The target was a DUF6966 domain-containing protein from Rhodopirellula sallentina, possibly just one domain of the full protein. Its site consisted mostly of loops, with a little helix and strand, and mixed acidic side chains with aromatic and other nonpolar ones.

Target sequence: MNPEHRAAQLQTLIERLRRLVPILTADADCVWARHFANCLHRAETFADGFTQDDLNGLSSSVMSVYGGMGSFNDYVAYGAGGRPVDGFAGLCGDVYDAALNLRVIEAQP

The binder was a 122-residue nanobody, numbered sequentially along its chain rather than by an antibody scheme.

Starting sequence: QVQLQESGGGLVQAGGSLRLSCAASGNISRFHGLGWYRQAPGKERELVAGITRYGRTKYADSVKGRFTISRDNAKNTVYLQMNSLKPEDTAVYYCAVSDRNGGWLEEFMDYWGQGTQVTVSS

In silico complex, binder last:
């Protein structure tokens, strides 16, 4: 049992979502902003305690919009003047990876 | 309310080219996403190509290098140039546009054309 390790993994996801959500929210027409804001809020409610089922559910919610062509994978954030936000694709991947790291499909040592 | 009218479909031999046009009844510069979709008999409709209001494009793997999406805001028209056509490209092609910025998922496309048939003979 690694409660400190799980808490660190959760905090990593929270940090990534805290970077992602403002970028999405700045786009008033973004369909993904509310989803990730809800994920962030849910993650923050776990700061004082969680079960592995809580973490698995959070992971599933975050990852649920990462699909094939046309999904969140194809969303591009634009800043002022229509330029893509630097590092956005990397941040989206970091959020996915942080969510994946919370999952336990089988028992861990 | 925006209406979209596709044109330029038809019958073409494999290896040939077609250019599809999608004329909009209103100003297309407002839309975050514009796209071409296709539906072959017995298959689900799929995104073929998308273009954002800022000119970034995305293509299905099956059409990369052969198809080009473009837009002309002054003419309120979106185009799909289709080169090196294959029998597998046979489908009804639809254009769609969205006021929302959510990629090109069909559920987020707000306005659809009626479709134009493309048939590629072997």
């Amino acid at each position: 049992m690694n409660p400190e390790h799980r808490a660190a993994q959760l905090q990593t996801l929270i940090e990534r979502l805290r970077r992602l959500v403002p970028i999405l929210t700045a786009d008033a027409d973004c369909v993904w902003a509310r989803h990730f804001a809800n994920c962030l809020h849910r993650a923050e409610t776990f700061a004082d305690g969680f079960t592995q089922d809580d973490l698995n559910g959070l992971s599933s919610s975050v990852m649920s919009v990462y699909g094939g062509m046309g999904s969140f994978n194809d969303y591009v954030a634009y800043g002022a003047g229509g330029r893509p936000v630097d590092g956005f694709a990397g941040l989206c991947g970091d959020v996915y990876d942080a969510a994946l790291n919370l999952r336990v499909i089988e028992a861990q040592p | 309310q925006v209406q979209l009218q596709e044109s330029g479909g038809g019958l073409v031999q494999a290896g040939g080219s077609l250019r599809l046009s999608c004329a909009a009844s209103g100003n297309i510069s407002r839309f975050h996403g514009l796209g071409w979709y296709r539906q072959a008999p017995g298959k689900e409709r799929e995104l073929v190509a998308g273009i954002t209001r800022y000119g970034r494009t995305k293509y299905a793997d099956s059409v990369k290098g052969r198809f080009t999406i473009s837009r002309d805001n002054a003419k309120n028209t979106v185009y799909l140039q289709m080169n090196s056509l294959k029998p597998e490209d046979t489908a009804v092609y639809y254009c769609a546009v969205s006021d929302r910025n959510g990629g090109w998922l069909e559920e987020f496309m707000d306005y659809w054309g009626q479709g134009t048939q493309v048939t590629v003979s072997s």

All structures and binding outcomes here were computed, and none was measured. Each variant carried one or more swaps in the binder and was compared with the template, the best design up to that point. The first template had no reliably modelled pose.

## Positions 99 and 102

D99->T + G102->D decreased predicted affinity. These swaps moved a negative charge along CDR3, but neither design could be placed confidently on the target, so contacts offered no explanation.

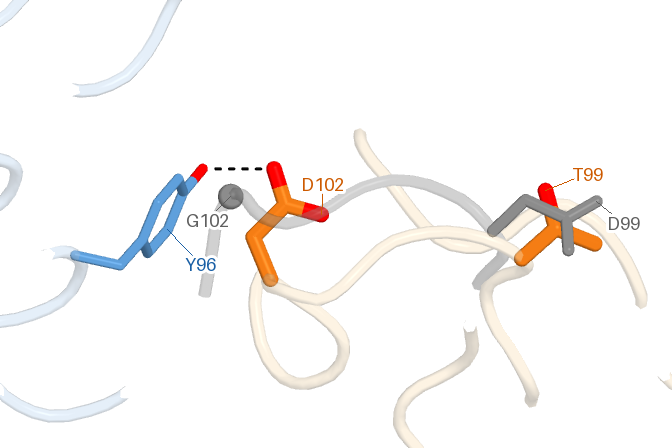
D99->T + G102->D near target Y96, with the old binder overlaid on the new pose, old side chains in gray, new ones in orange and target residues in blue. Dashes in these pictures mark polar contacts in a single prediction; the discussion ignores those that don't recur across predictions.

## Positions 59 and 108

Y59->N + F108->E was disfavored by the calculation. Aromatic rings in CDR2 and CDR3 gave way to polar groups, perhaps costing useful packing surface, although the pose remained uncertain.

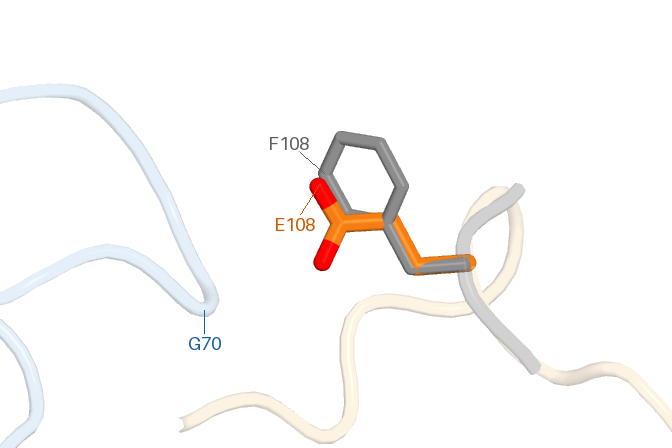
F108->E near target G70, with the old binder overlaid on the new pose.

## Position 56

R56->Y increased predicted affinity and became the template. A credible pose emerged, in which the new CDR2 tyrosine only grazed target Y78. So light a contact hardly explained the gain, though a ring may have suited this aromatic neighborhood better than a flexible, charged arginine.

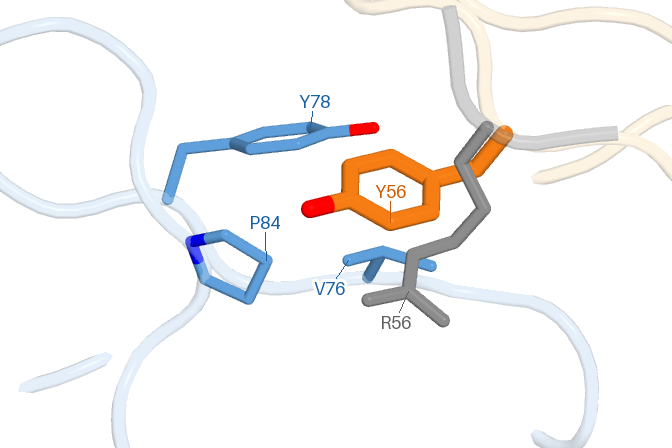
R56->Y beside target V76, Y78 and P84.

## Position 103

G103->S was expected to give a weaker binder. The CDR3 glycine had brushed target G70, whereas the serine variant had no dependable pose. Even a small side chain may have crowded the site or restricted the loop's backbone.

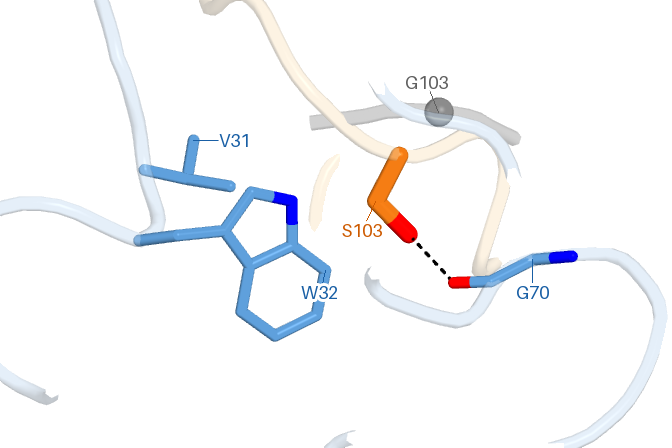
G103->S with target V31, W32 and G70.

## Positions 56, 101 and 104

Predicted affinity fell sharply with Y56->V + N101->R + W104->H, and the pose became unreliable. In CDR3, N101 had hydrogen-bonded to target D27 and, backbone to backbone, to D29 and V31. Binder W104 had lain against target G70 and D74. Arginine may have been too long for that snug arrangement, but the simultaneous loss of Y56 and W104 could equally have mattered.

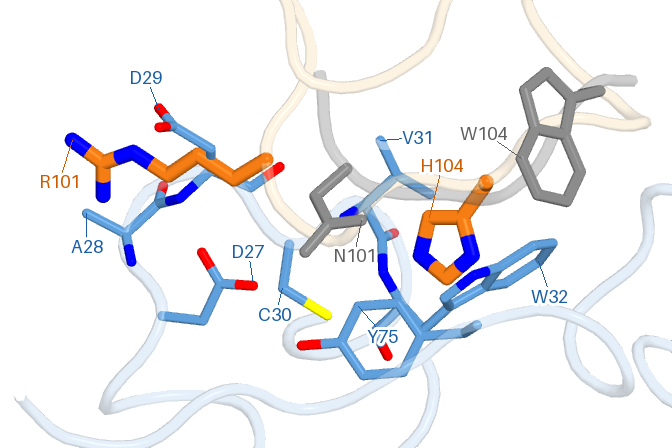
N101->R + W104->H on the template's pose, near target D27, D29, V31 and Y75.

## Positions 52 and 59

T52->N + Y59->H was strongly favored by the calculation and carried forward. In CDR2, asparagine kept threonine's hydrogen bond to target Y78, and histidine, like tyrosine, only skimmed target M69. The new contact came from the neighboring framework residue A60, which settled against M69. CDR2 may have seated better overall, but neither swap could be credited alone.

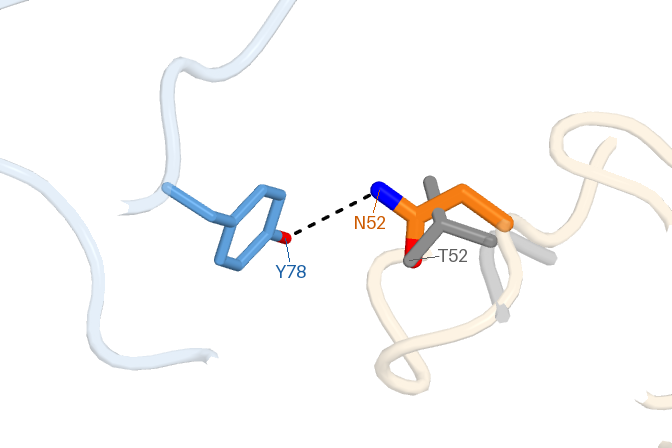
T52->N beside target Y78.

## Positions 54 and 58

Y54->H + K58->H was expected to be a stronger binder and became the template. Both CDR2 histidines preserved the earlier packing, H54 against target Y78 and G82, and H58 against target M69 and D74. Lysine's salt bridge to D74 became a hydrogen bond. A compact ring might pay less for being held in place than a flexible lysine, though the contacts did not settle the cause.

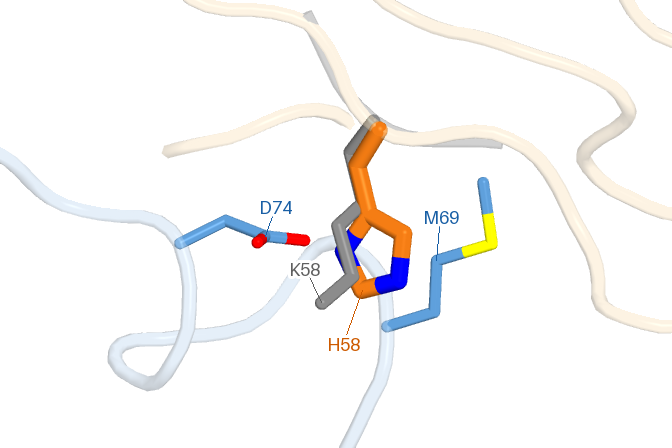
K58->H with target M69 and D74.

## Positions 101, 104 and 108

Predicted affinity increased with N101->S + W104->F + F108->L, and all three CDR3 swaps were kept. Serine retained asparagine's hydrogen bonds but stopped touching target Y75. Phenylalanine preserved the packing on target G70 and D74 and the backbone bond to G70. Leucine still met target V31 but no longer W32, to which the backbone of binder G102 now hydrogen-bonded. Together, the smaller side chains may have let the loop sit closer.

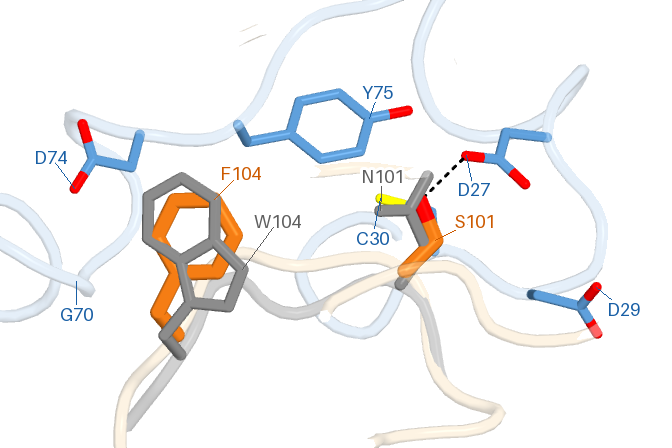
N101->S + W104->F among target D27, D29, G70, D74 and Y75.

## Positions 52 and 54

The calculation strongly disfavored N52->W + H54->I, and no trustworthy pose remained. N52 had hydrogen-bonded to target Y78 while H54 rested on Y78 and G82. Tryptophan was plausibly too bulky to replace that small polar partner, and branched isoleucine may have fitted poorly where flat rings had served.

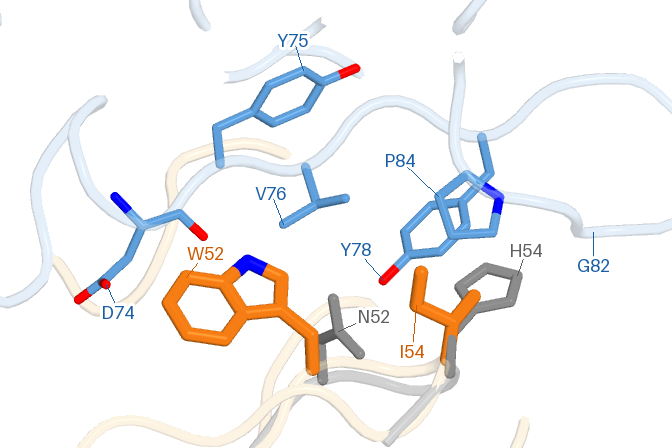
N52->W + H54->I on the template's pose, near target V76, Y78 and G82.

## Position 105

L105->H caused a large decrease in predicted affinity. This CDR3 position kept its backbone bond and packing with target G70 but lost contact with target S71, while binder F104 stopped packing on G70. The lone swap suggested that leucine's nonpolar shape also helped seat its neighbor.

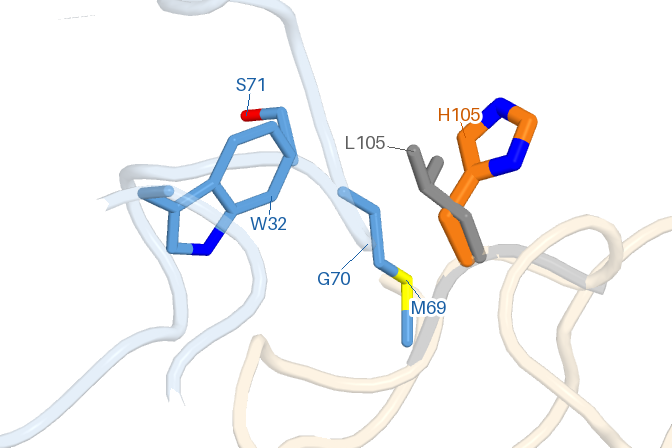
L105->H with target W32, M69, G70 and S71.

## Positions 102 and 108

G102->D + L108->R was expected to be a much weaker binder and could not be positioned with confidence. G102 had bonded through its backbone to target W32, and L108 had covered target V31. Aspartate may have crowded the loop or been repelled by target D29, while arginine brought charge to a nonpolar contact.

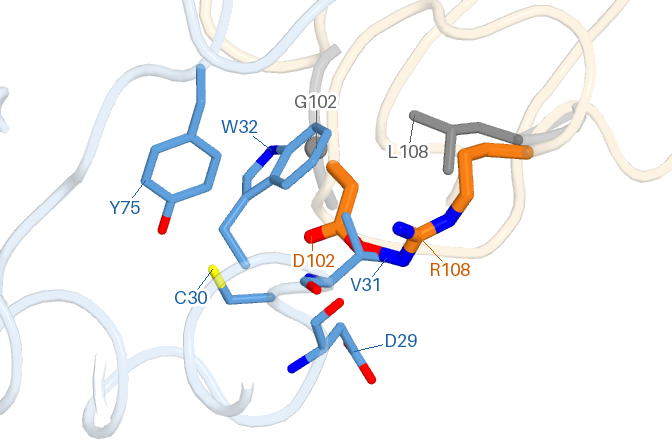
G102->D + L108->R on the template's pose, near target D29, V31 and W32.

## Positions 58 and 101

H58->K + S101->N, which restored two original residues, decreased predicted affinity. Lysine still packed on target M69 and D74, but lost histidine's hydrogen bond without recovering its former salt bridge. Asparagine regained contact with target Y75. The missing polar bond was a plausible cause, although it was not tested alone.

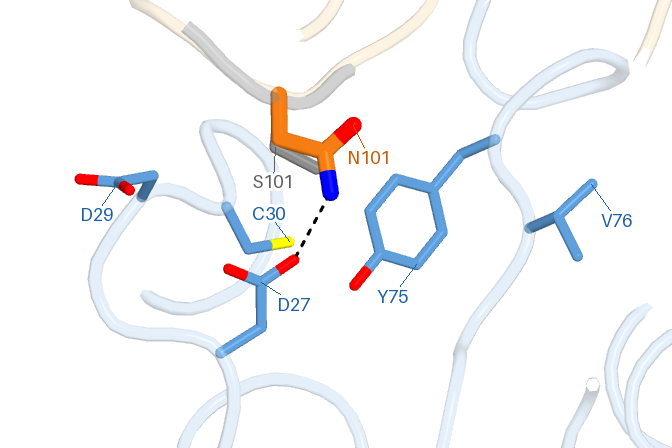
S101->N with target D27, D29, C30, Y75 and V76.

## Position 103 again

G103->Y was heavily disfavored by the calculation, leaving the pose unresolved. Glycine had lightly touched target G70, S71 and D74. Since serine had also been disfavored here, the loop probably needed glycine's lack of bulk or its backbone freedom.

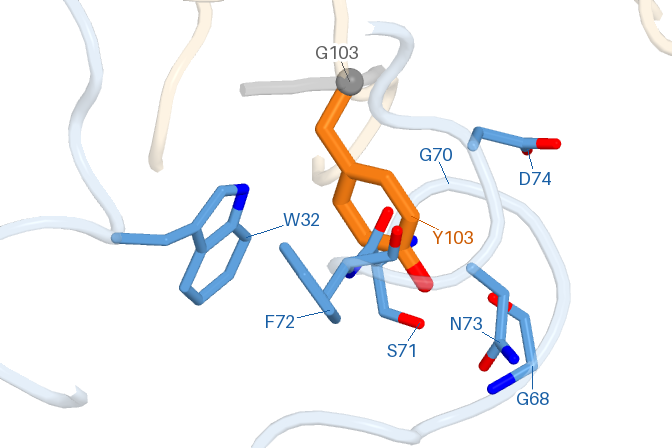
G103->Y on the template's pose, near target G70, S71 and D74.

## Positions 32, 101 and 108

With H32->N + S101->I + L108->M, predicted affinity dropped steeply and no convincing pose was found. Binder H32, in CDR1, had packed on target D29 and hydrogen-bonded to it. Isoleucine could not offer serine's hydroxyl to target D27, and methionine changed the shape facing target V31. Any of these changes could have contributed.

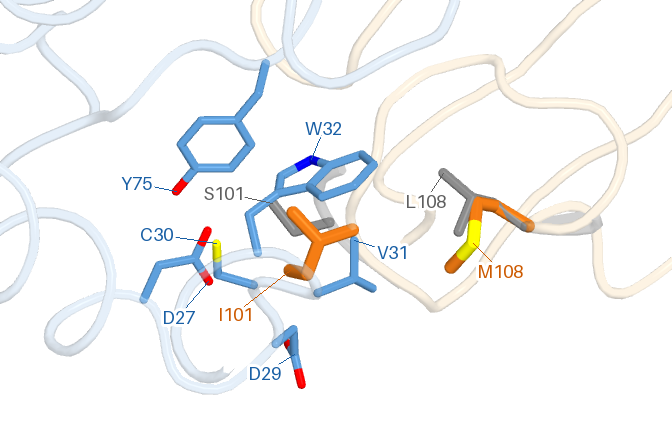
S101->I + L108->M on the template's pose, near target D27, D29 and V31.

## Positions 52 and 108

N52->E + L108->E was expected to give a far weaker binder, without a reliable pose. Glutamates replaced both the neutral hydrogen-bond partner of target Y78 and the nonpolar cover for target V31. Adding negative charge opposite an already acidic site was probably costly.

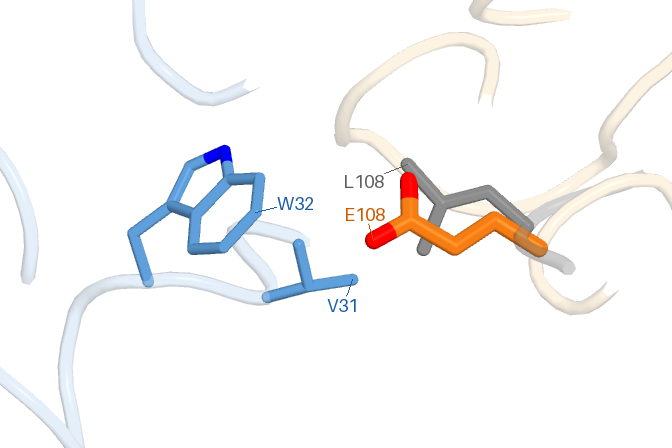
L108->E on the template's pose, near target V31 and W32.

## Positions 104 and 108

Predicted affinity decreased greatly for F104->W + L108->S, whose placement was uncertain. Tryptophan had packed on target G70 and D74 in earlier templates, so suspicion fell more on serine, which was too small and polar to cover target V31 as leucine had. The pairing left this unproven.

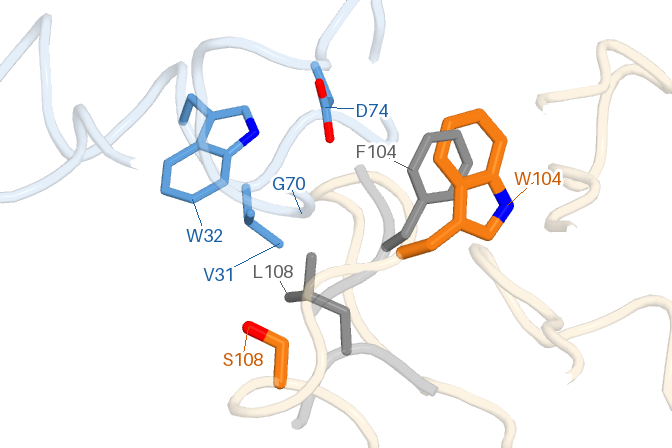
F104->W + L108->S with target V31, W32, G70 and D74.

## Positions 32 and 59

H32->E + H59->Y was strongly disfavored, and the model no longer placed the binder confidently. Glutamate likely repelled target D29, histidine's former hydrogen-bond partner. The return to tyrosine beside target M69 may also have contributed, since it undid part of an earlier favored pair.

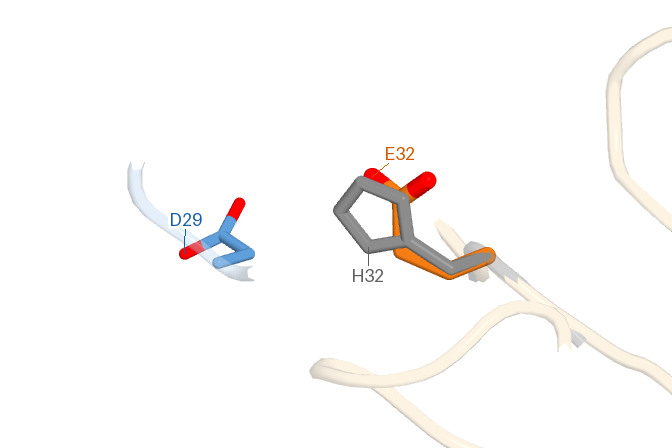
H32->E on the template's pose, near target D29.

## The final design

The best design was the template established by N101->S + W104->F + F108->L, which also carried R56->Y, T52->N + Y59->H and Y54->H + K58->H. It had a confidently modelled interface and was expected to be a much stronger binder than the start.

Final sequence: QVQLQESGGGLVQAGGSLRLSCAASGNISRFHGLGWYRQAPGKERELVAGINRHGYTHHADSVKGRFTISRDNAKNTVYLQMNSLKPEDTAVYYCAVSDRSGGFLEELMDYWGQGTQVTVSS

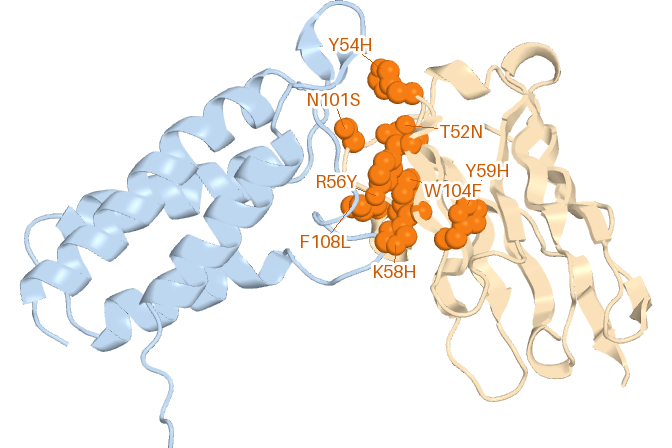
The final complex, with the target in pale blue, the binder in pale orange and side chains that differ from the start as orange spheres.

The predictions favored meeting the target's aspartates with neutral hydrogen-bonding side chains: binder H32 at D29, S101 at D27, and H58 and Y56 at D74. In the final model, Y56 also packed on target V76. Target Y78 was best served by a small polar residue at binder position 52 and a flat ring at 54, while target M69 was covered by binder L47, H58 and A60.

In CDR3, the calculations favored a compact loop whose backbone bonded to target D29, V31, W32 and G70. That meant glycines at binder positions 102 and 103, an aromatic ring at 104, leucine at 105 against target G70 and S71, and leucine at 108 joining R100 on target V31.

The clearest things to avoid, each tested alone, were a side chain at binder position 103 and histidine at 105. Combined swaps also argued, less directly, against acidic residues at 32, 52, 102 or 108, bulk at 52 or 101, and polar or charged replacements for the leucine covering target V31.